# A minibinder against the PsrA C-terminal domain

A cysteine, flanked along its helix by leucines and an isoleucine, marks this site on a Streptomyces PsrA tetracyclin repressor-like C-terminal domain-containing protein. Our minibinder has 79 residues and meets it mainly with helices 2 and 4.

Target sequence: MTLREITQNAGANVAAVSYHFGSLKALCDVAIEHALEHYLDAQIRELDALTGTATLSELAEAFARPMMSALTAGGRDLAVIRTVARVGIDPPEGWDRLAGKFEQARRQAVRILAAHLPGTDEHELVFRVRCAAGMLNWLAVAPIGAELAAEPAERVERMLVPVVTGAFRGTP

Starting binder: SEREALTKEINAADVSEDDKAELKDALDHLFPLQKYFGGINVTSAIKAGIEAHKRFKGQNSPEAREKKIDMLIDGIFAQ

Predicted complex (target, then binder):
């Protein structure tokens, strides 16, 4: 949706909507979208930074790091990542931009994973990445996430990264 | 109720009637999102909205818009 479309959909004459891009309601949606995109962009950057020699464990760490950092930081960061997790599970209508960002992160993770597991069907790799994301989303919203937030960051990494690595590997 | 308390706070705020209408519309929009997401704080979001209207009254620049967005992020995701 373009700025022109937003202005026209608001039911106002284009000339009457000069410098304002929307109501307070619309600004709230922009604020939410901005905060969530920040964390998705961080995940994409972590994944893009991986070298061709990165291990599955390094992929798992990069995939999980934005959530792990937010969990242990608490406060606003935790509130944002909890919202990211809920949107990732069941995005509200009209949040297509965020859906595209989630898809971008998923495709990047699958691409890297496929390089590590060249004999594995792409449909299965997508499934594994979705399961890994689901585990992280669950930790962000479930009560156990608060227990993990109380742990040292290094201990959270030691416990969580192997689980995500296993999900990516798919075999013992 | 939290919604009734926020409506009273909006009505008592030293902002225009148009601003009060915008704040009530934002309240109606954000309230179900708080229930759905759990990470959104509608009370602090509305308080940030009231403060943004007061601080940036008559200011319509892109810089004012960005500052309003920053205030709303802080309010919406307040613990």
């Amino acid at each position: 949706m373009t700025l022109r479309e937003i202005t026209q959909n608001a039911g106002a004459n284009v000339a009457a909507v000069s410098y304002h891009f929307g109501s307070l309601k619309a600004l709230c949606d922009v604020a939410i979208e901005h905060a969530l995109e920040h964390y998705l962009d961080a995940q994409i950057r972590e994944l893009d930074a991986l070298t061709g020699t990165a291990t599955l464990s390094e992929l798992a760490e990069a995939f999980a790091r934005p959530m792990m950092s937010a969990l242990t930081a608490g406060g606003r960061d935790l509130a944002v990542i909890r919202t990211v997790a809920r949107v990732g599970i069941d995005p509200p209508e009209g949040w297509d931009r965020l859906a595209g960002k989630f898809e971008q992160a998923r495709r990047q993770a699958v691409r890297i994973l496929a390089a590590h597991l060249p004999g594995t069907d792409e449909h299965e790799l997508v499934f594994r990445v979705r399961c890994a994301a689901g585990m992280l989303n669950w930790l962000a919203v479930a009560p156990i996430g608060a227990e993990l937030a109380a742990e040292p960051a290094e201990r959270v990494e030691r416990m969580l990264v192997p689980v995500v690595t296993g999900a990516f590997r798919g075999t013992p | 109720s939290e919604r009734e308390a926020l409506t009273k706070e909006i009505n008592a705020a030293d902002v225009s009637e148009d601003d009060k209408a915008e704040l009530k519309d934002a309240l109606d929009h954000l309230f179900p999102l708080q229930k759905y997401f759990g990470g959104i704080n509608v009370t602090s979001a509305i308080k940030a909205g009231i403060e943004a209207h007061k601080r940036f009254k008559g200011q319509n620049s892109p810089e004012a818009r960005e500052k309003k967005i920053d205030m709303l992020i802080d309010g919406i995701f307040a613990q």

All structures and outcomes here are computed, with a prediction of the interface standing in for an assay. Each design adds substitutions to the template, the best binder so far. Substituted residues are always the binder's.

## The surface around target C28

If L30V/K68P/Q79R is tested, it should come out far behind the starting template. L30 in helix 2 normally rests on target C28, K68 in helix 4 on target L27, and the terminal Q79 on target G75. The variant has no reliable docked structure. Valine shortens the reach toward the cysteine and proline probably disrupts helix 4, but I cannot separate their effects.

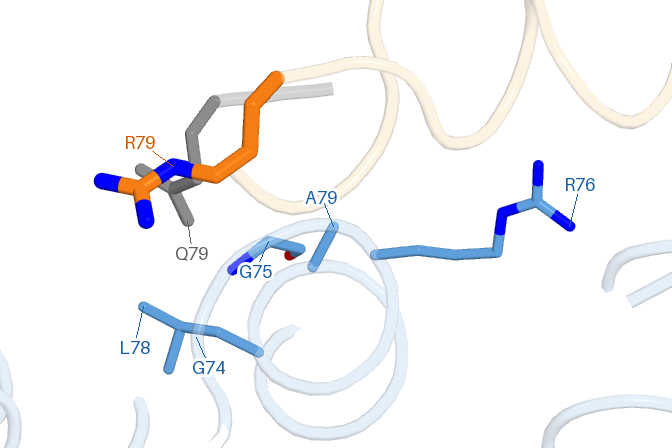
Q79R near target G75, R76 and A79, with the old side chain gray, the new one orange and target residues blue. In every panel, a dashed line is a polar contact in that particular model; only those that persist from model to model count as bonds in the text.

For N60S/I73V/F77S, the prediction is strongly unfavorable. Loop residue N60 has no consistent partner, but in helix 4, I73 lies against target A31 and R76, and F77 covers target I32, A35, L36, A79 and V80. Serine cannot fill the space of that ring, which may be why no convincing complex emerges.

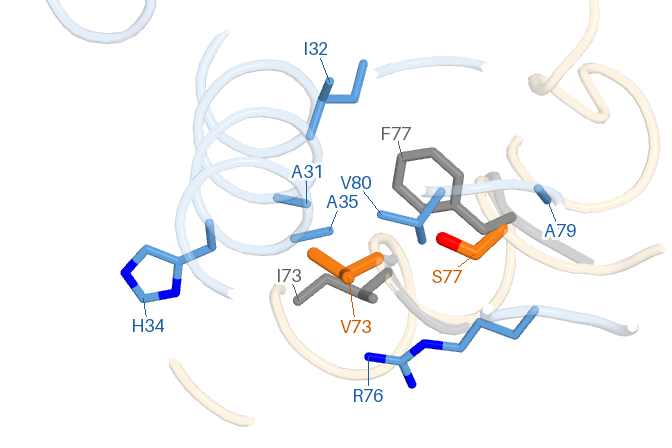
F77S and I73V, with the variant laid onto the earlier pose, near target A31, I32, A35 and V80.

With D25Y/L30I/K68D, the story is much weaker predicted binding. D25 in helix 2 only grazes target K25, and tyrosine removes its complementary charge. Isoleucine changes the shape presented to target C28, while aspartate lacks the long aliphatic stem that K68 lays on target L27. The placement is too uncertain to say which matters.

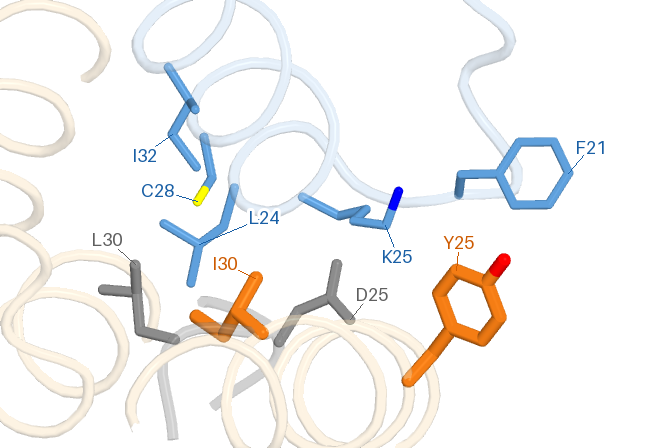
L30I and D25Y near target L24, K25 and C28.

D25E/L30N/P62W should also finish well behind the template. This variant docks, but in a shifted position. The longer E25 forms a salt bridge with target K25, and N30 stays against target C28 while hydrogen bonding to the backbone of both. In helix 4, W62 meets target A15, where proline met Y19. Meanwhile binder H29 loses its hydrogen bond to target D29, and binder F37 trades target W95 for I32. The new polar bonds apparently do not pay for the rearrangement.

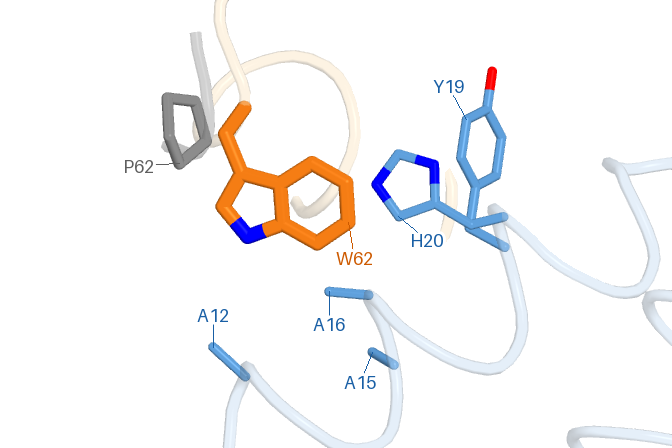
P62W near target A15 and Y19, with the old binder laid onto the new pose.

## The ends of helices 2 and 4

The computed verdict on F37R/P62N/F77L is heavily unfavorable. F37, at the end of helix 2, normally nestles among target T83, R86, V87, P92 and W95. Arginine brings a positive charge to this largely nonpolar patch, next to the target's own arginine. The design also shrinks F77 and replaces the proline on target Y19, and it finds no dependable binding mode.

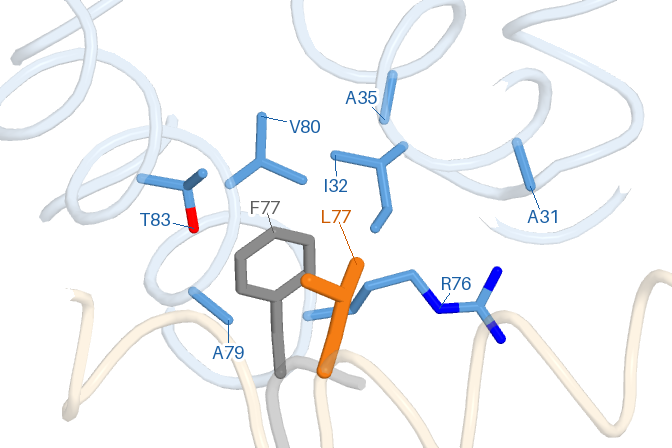
F77L near target I32, A35, A79 and V80.

G39S/R65Y/K67A, for its part, is predicted to bind better. G39, in the loop after helix 2, hardly reaches the target, whereas serine sits against target A79 and hydrogen bonds to its backbone and to T83. In helix 4, Y65 keeps the arginine's contacts with target F21 and L27 and adds L3, a greasy group that should suit a ring. Position 67 has no stable contact before or after. Serine and tyrosine are both plausible contributors, and all three substitutions enter the template.

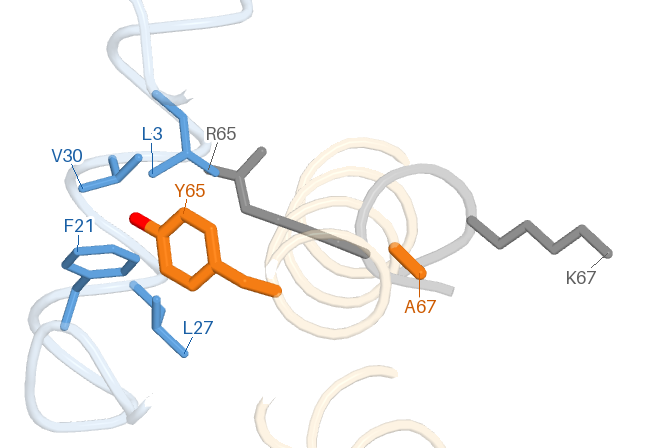
R65Y and K67A near target L3, F21 and L27.

## The middle of the interface

Put to the test, H29K/L30K/H53I should fall far short of the new template. H29 in helix 2 lies against target K25 and D29 and hydrogen bonds to the latter, while H53 in helix 3 just brushes target L24. No trustworthy complex is predicted. Adjacent lysines may be repelled by target K25, and one replaces the nonpolar cover on target C28.

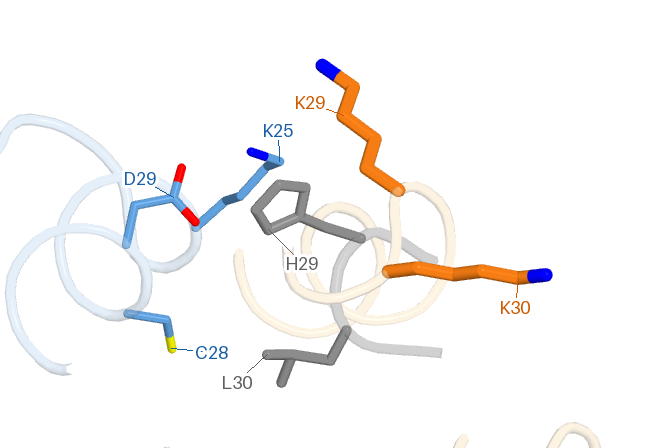
H29K and L30K near target K25, C28 and D29.

K68P/L72V/I76Q is modelled as very unfavorable and cannot be placed with confidence. K68 no longer has a steady partner in this template, but proline could still distort helix 4. Further along, L72 contacts target L24, L27 and C28, and I76 contacts target C28 and I32. Shortening one and making the other polar probably erodes the hydrophobic center.

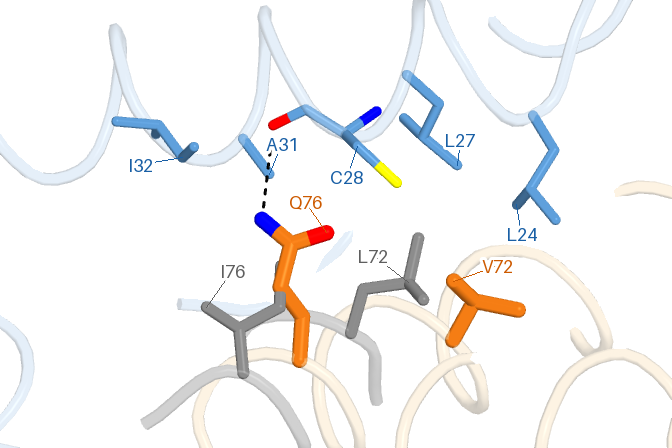
L72V and I76Q near target L24, L27, C28 and I32.

As for S39N/E66R/I76W, expect much poorer binding. Asparagine replaces the small serine fitted against target A79 and T83, arginine reverses the charge of a helix 4 residue touching target L3, and tryptophan adds bulk over target C28 and I32. Crowding is a reasonable guess, though there is no reliable structure to check it against.

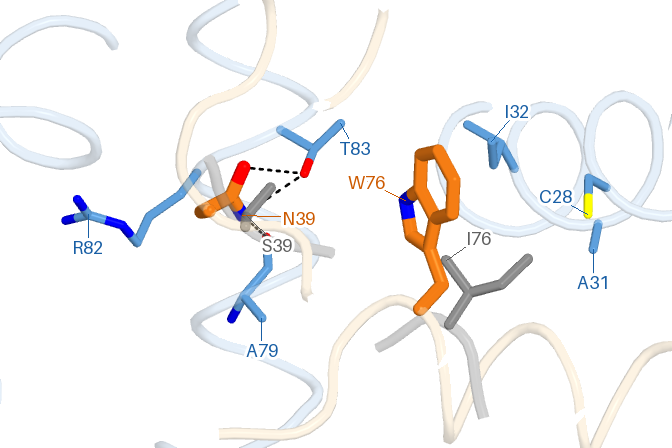
S39N and I76W near target C28, I32, A79 and T83.

## The target's L24 and its D90 loop

L23K/F37Y/L72Q should trail the template by a wide margin. In helix 2, K23 all but gives up the leucine's contact with target L24. Y37 stays in the phenylalanine's patch but loses target W95 and a backbone hydrogen bond to target R86. Q72 keeps target L27 and C28 but exchanges L24 for A31. Binder Y36 also leaves target P92, and binder Y65 leaves target L3 and L27. Despite a few new contacts, I read this as a general loss of nonpolar packing.

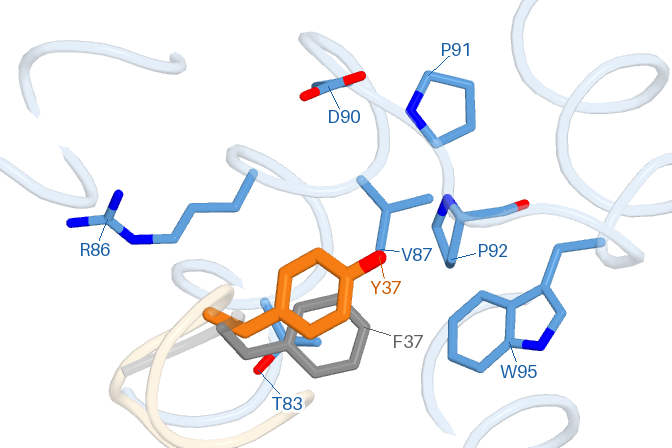
F37Y near target T83, R86, V87, P92 and W95.

The prediction for E22S/L23E/Y36R, all in helix 2, is favorable. E22 only skims target S23 and L24, while the shorter serine hydrogen bonds to the L24 backbone. E23 still leans on target L24, so that contact does not require leucine. R36 preserves the tyrosine's packing on target P92 and its hydrogen bond to the D90 backbone, then adds a bond to the P91 backbone and a salt bridge with D90. Arginine seems well matched to this acidic loop, although its share of the gain is not isolated. All three substitutions are carried forward.

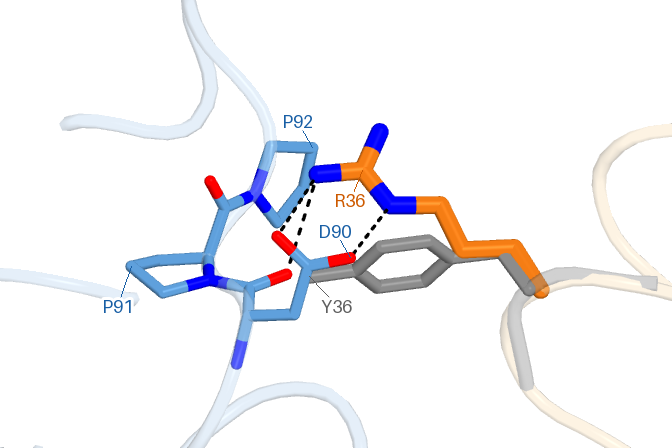
Y36R near target D90, P91 and P92.

## The patches around target A35 and T83

With E23I/Y65I/F77L, predicted binding is weaker. I23 touches target L24 just as glutamate does, and I65 moves from target L27 to V17. The clearest change is at 77, where phenylalanine spans target I32, A35, L36, A79, V80 and T83, but leucine reaches only R76 and A79. Binder I73 also loses target A35. Hydrophobicity alone seems insufficient here without the breadth of a ring.

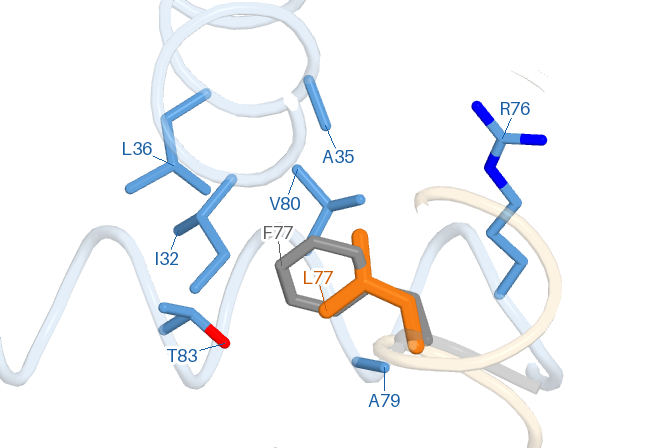
F77L near target I32, A35, L36, R76, A79 and V80.

If we try L30Q/R36K/I73L, it should land far behind the template, and its docking is unresolved. Glutamine puts an amide against target C28. Lysine keeps the charge facing target D90 but lacks arginine's forked hydrogen-bonding group. Leucine reshapes the side chain that now fits against target A31, H34 and A35. Any of these could contribute.

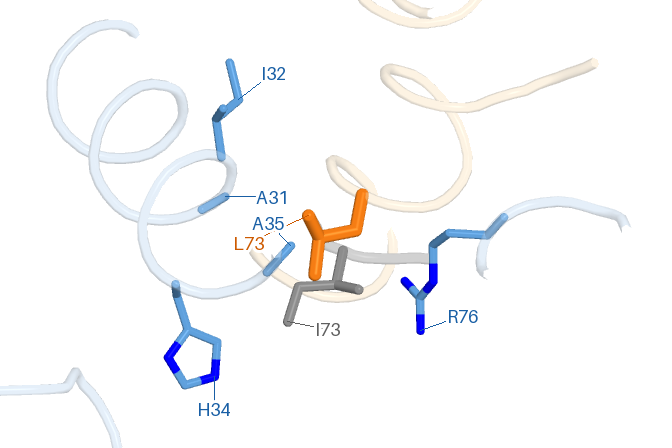
I73L near target A31, H34 and A35.

L30V/G49A/F77H is computed to be deeply unfavorable, again with no credible docked structure. Valine offers less to target C28, and alanine adds a methyl where G49 in helix 3 passes close to target L24. Histidine keeps a ring at 77, but a smaller, polar one, presumably a poor match for target I32, L36 and V80.

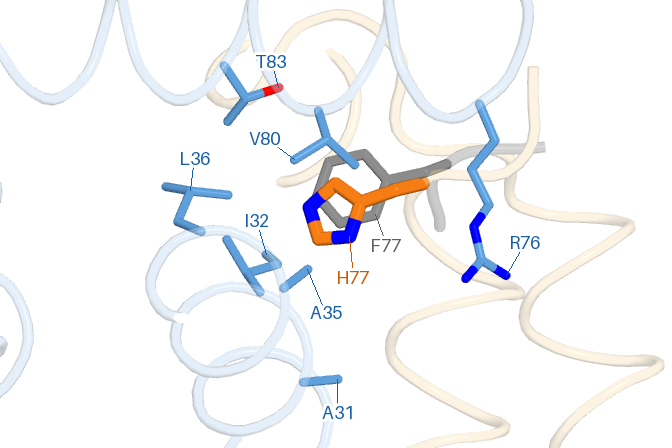
F77H, with the variant laid onto the earlier pose, near target I32, A35, L36 and V80.

And L30F/F37L/I73R is expected to bind less well than the template. F30 still sits on target C28 and gains no new partner. L37 keeps target T83 but loses R86, V87 and P92, while R73 keeps target A35 but loses A31 and H34. The thinner packing at 37 and 73 probably explains the decline.

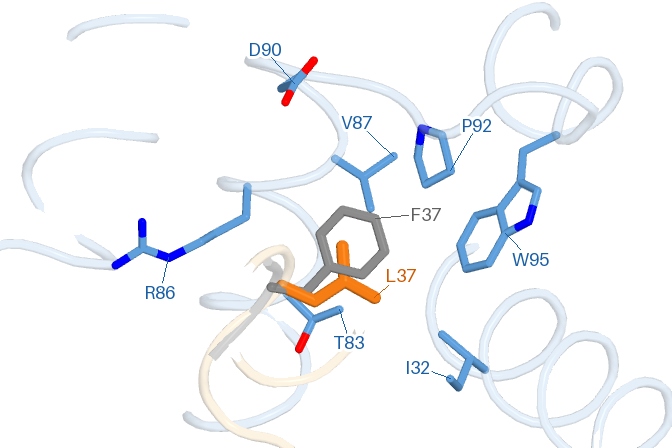
F37L near target T83, R86, V87 and P92.

## What this target wants

The best design carries E22S/L23E/Y36R/G39S/R65Y/K67A. Its interface is modelled with confidence, and its predicted binding is far better than that of the starting binder.

Final binder: SEREALTKEINAADVSEDDKASEKDALDHLFPLQKRFGSINVTSAIKAGIEAHKRFKGQNSPEAYEAKIDMLIDGIFAQ

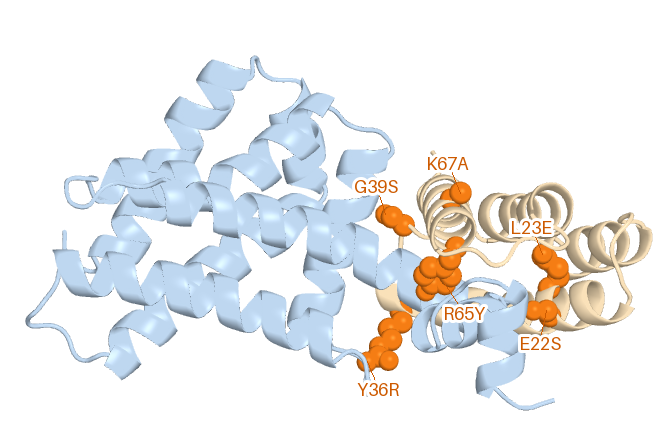
The whole final complex, with the target pale blue, the binder pale orange and side chains that differ from the start as orange spheres.

The predictions favor a hydrophobic center, with binder L30, L72 and I76 around target C28, and binder I69 and I73 over target A31. They favor phenylalanine at both 37 and 77, the first against target T83, R86, V87 and P92, the second across target I32, A35, L36 and V80.

At the edges, the favored binder has arginine at 36 for the target's D90 loop and tyrosine at 65 on target L27. It has small serines at 22 and 39, near target L24 and A79, and keeps its original H29 and D74, paired with target D29 and R76.

The predictions argue against proline within helix 4, polar or resized side chains in the center, and replacing either phenylalanine. Because substitutions always come in groups, these preferences are inferences, best supported at 30, 37, 73 and 77, where several different replacements all appear in designs with weaker predicted binding.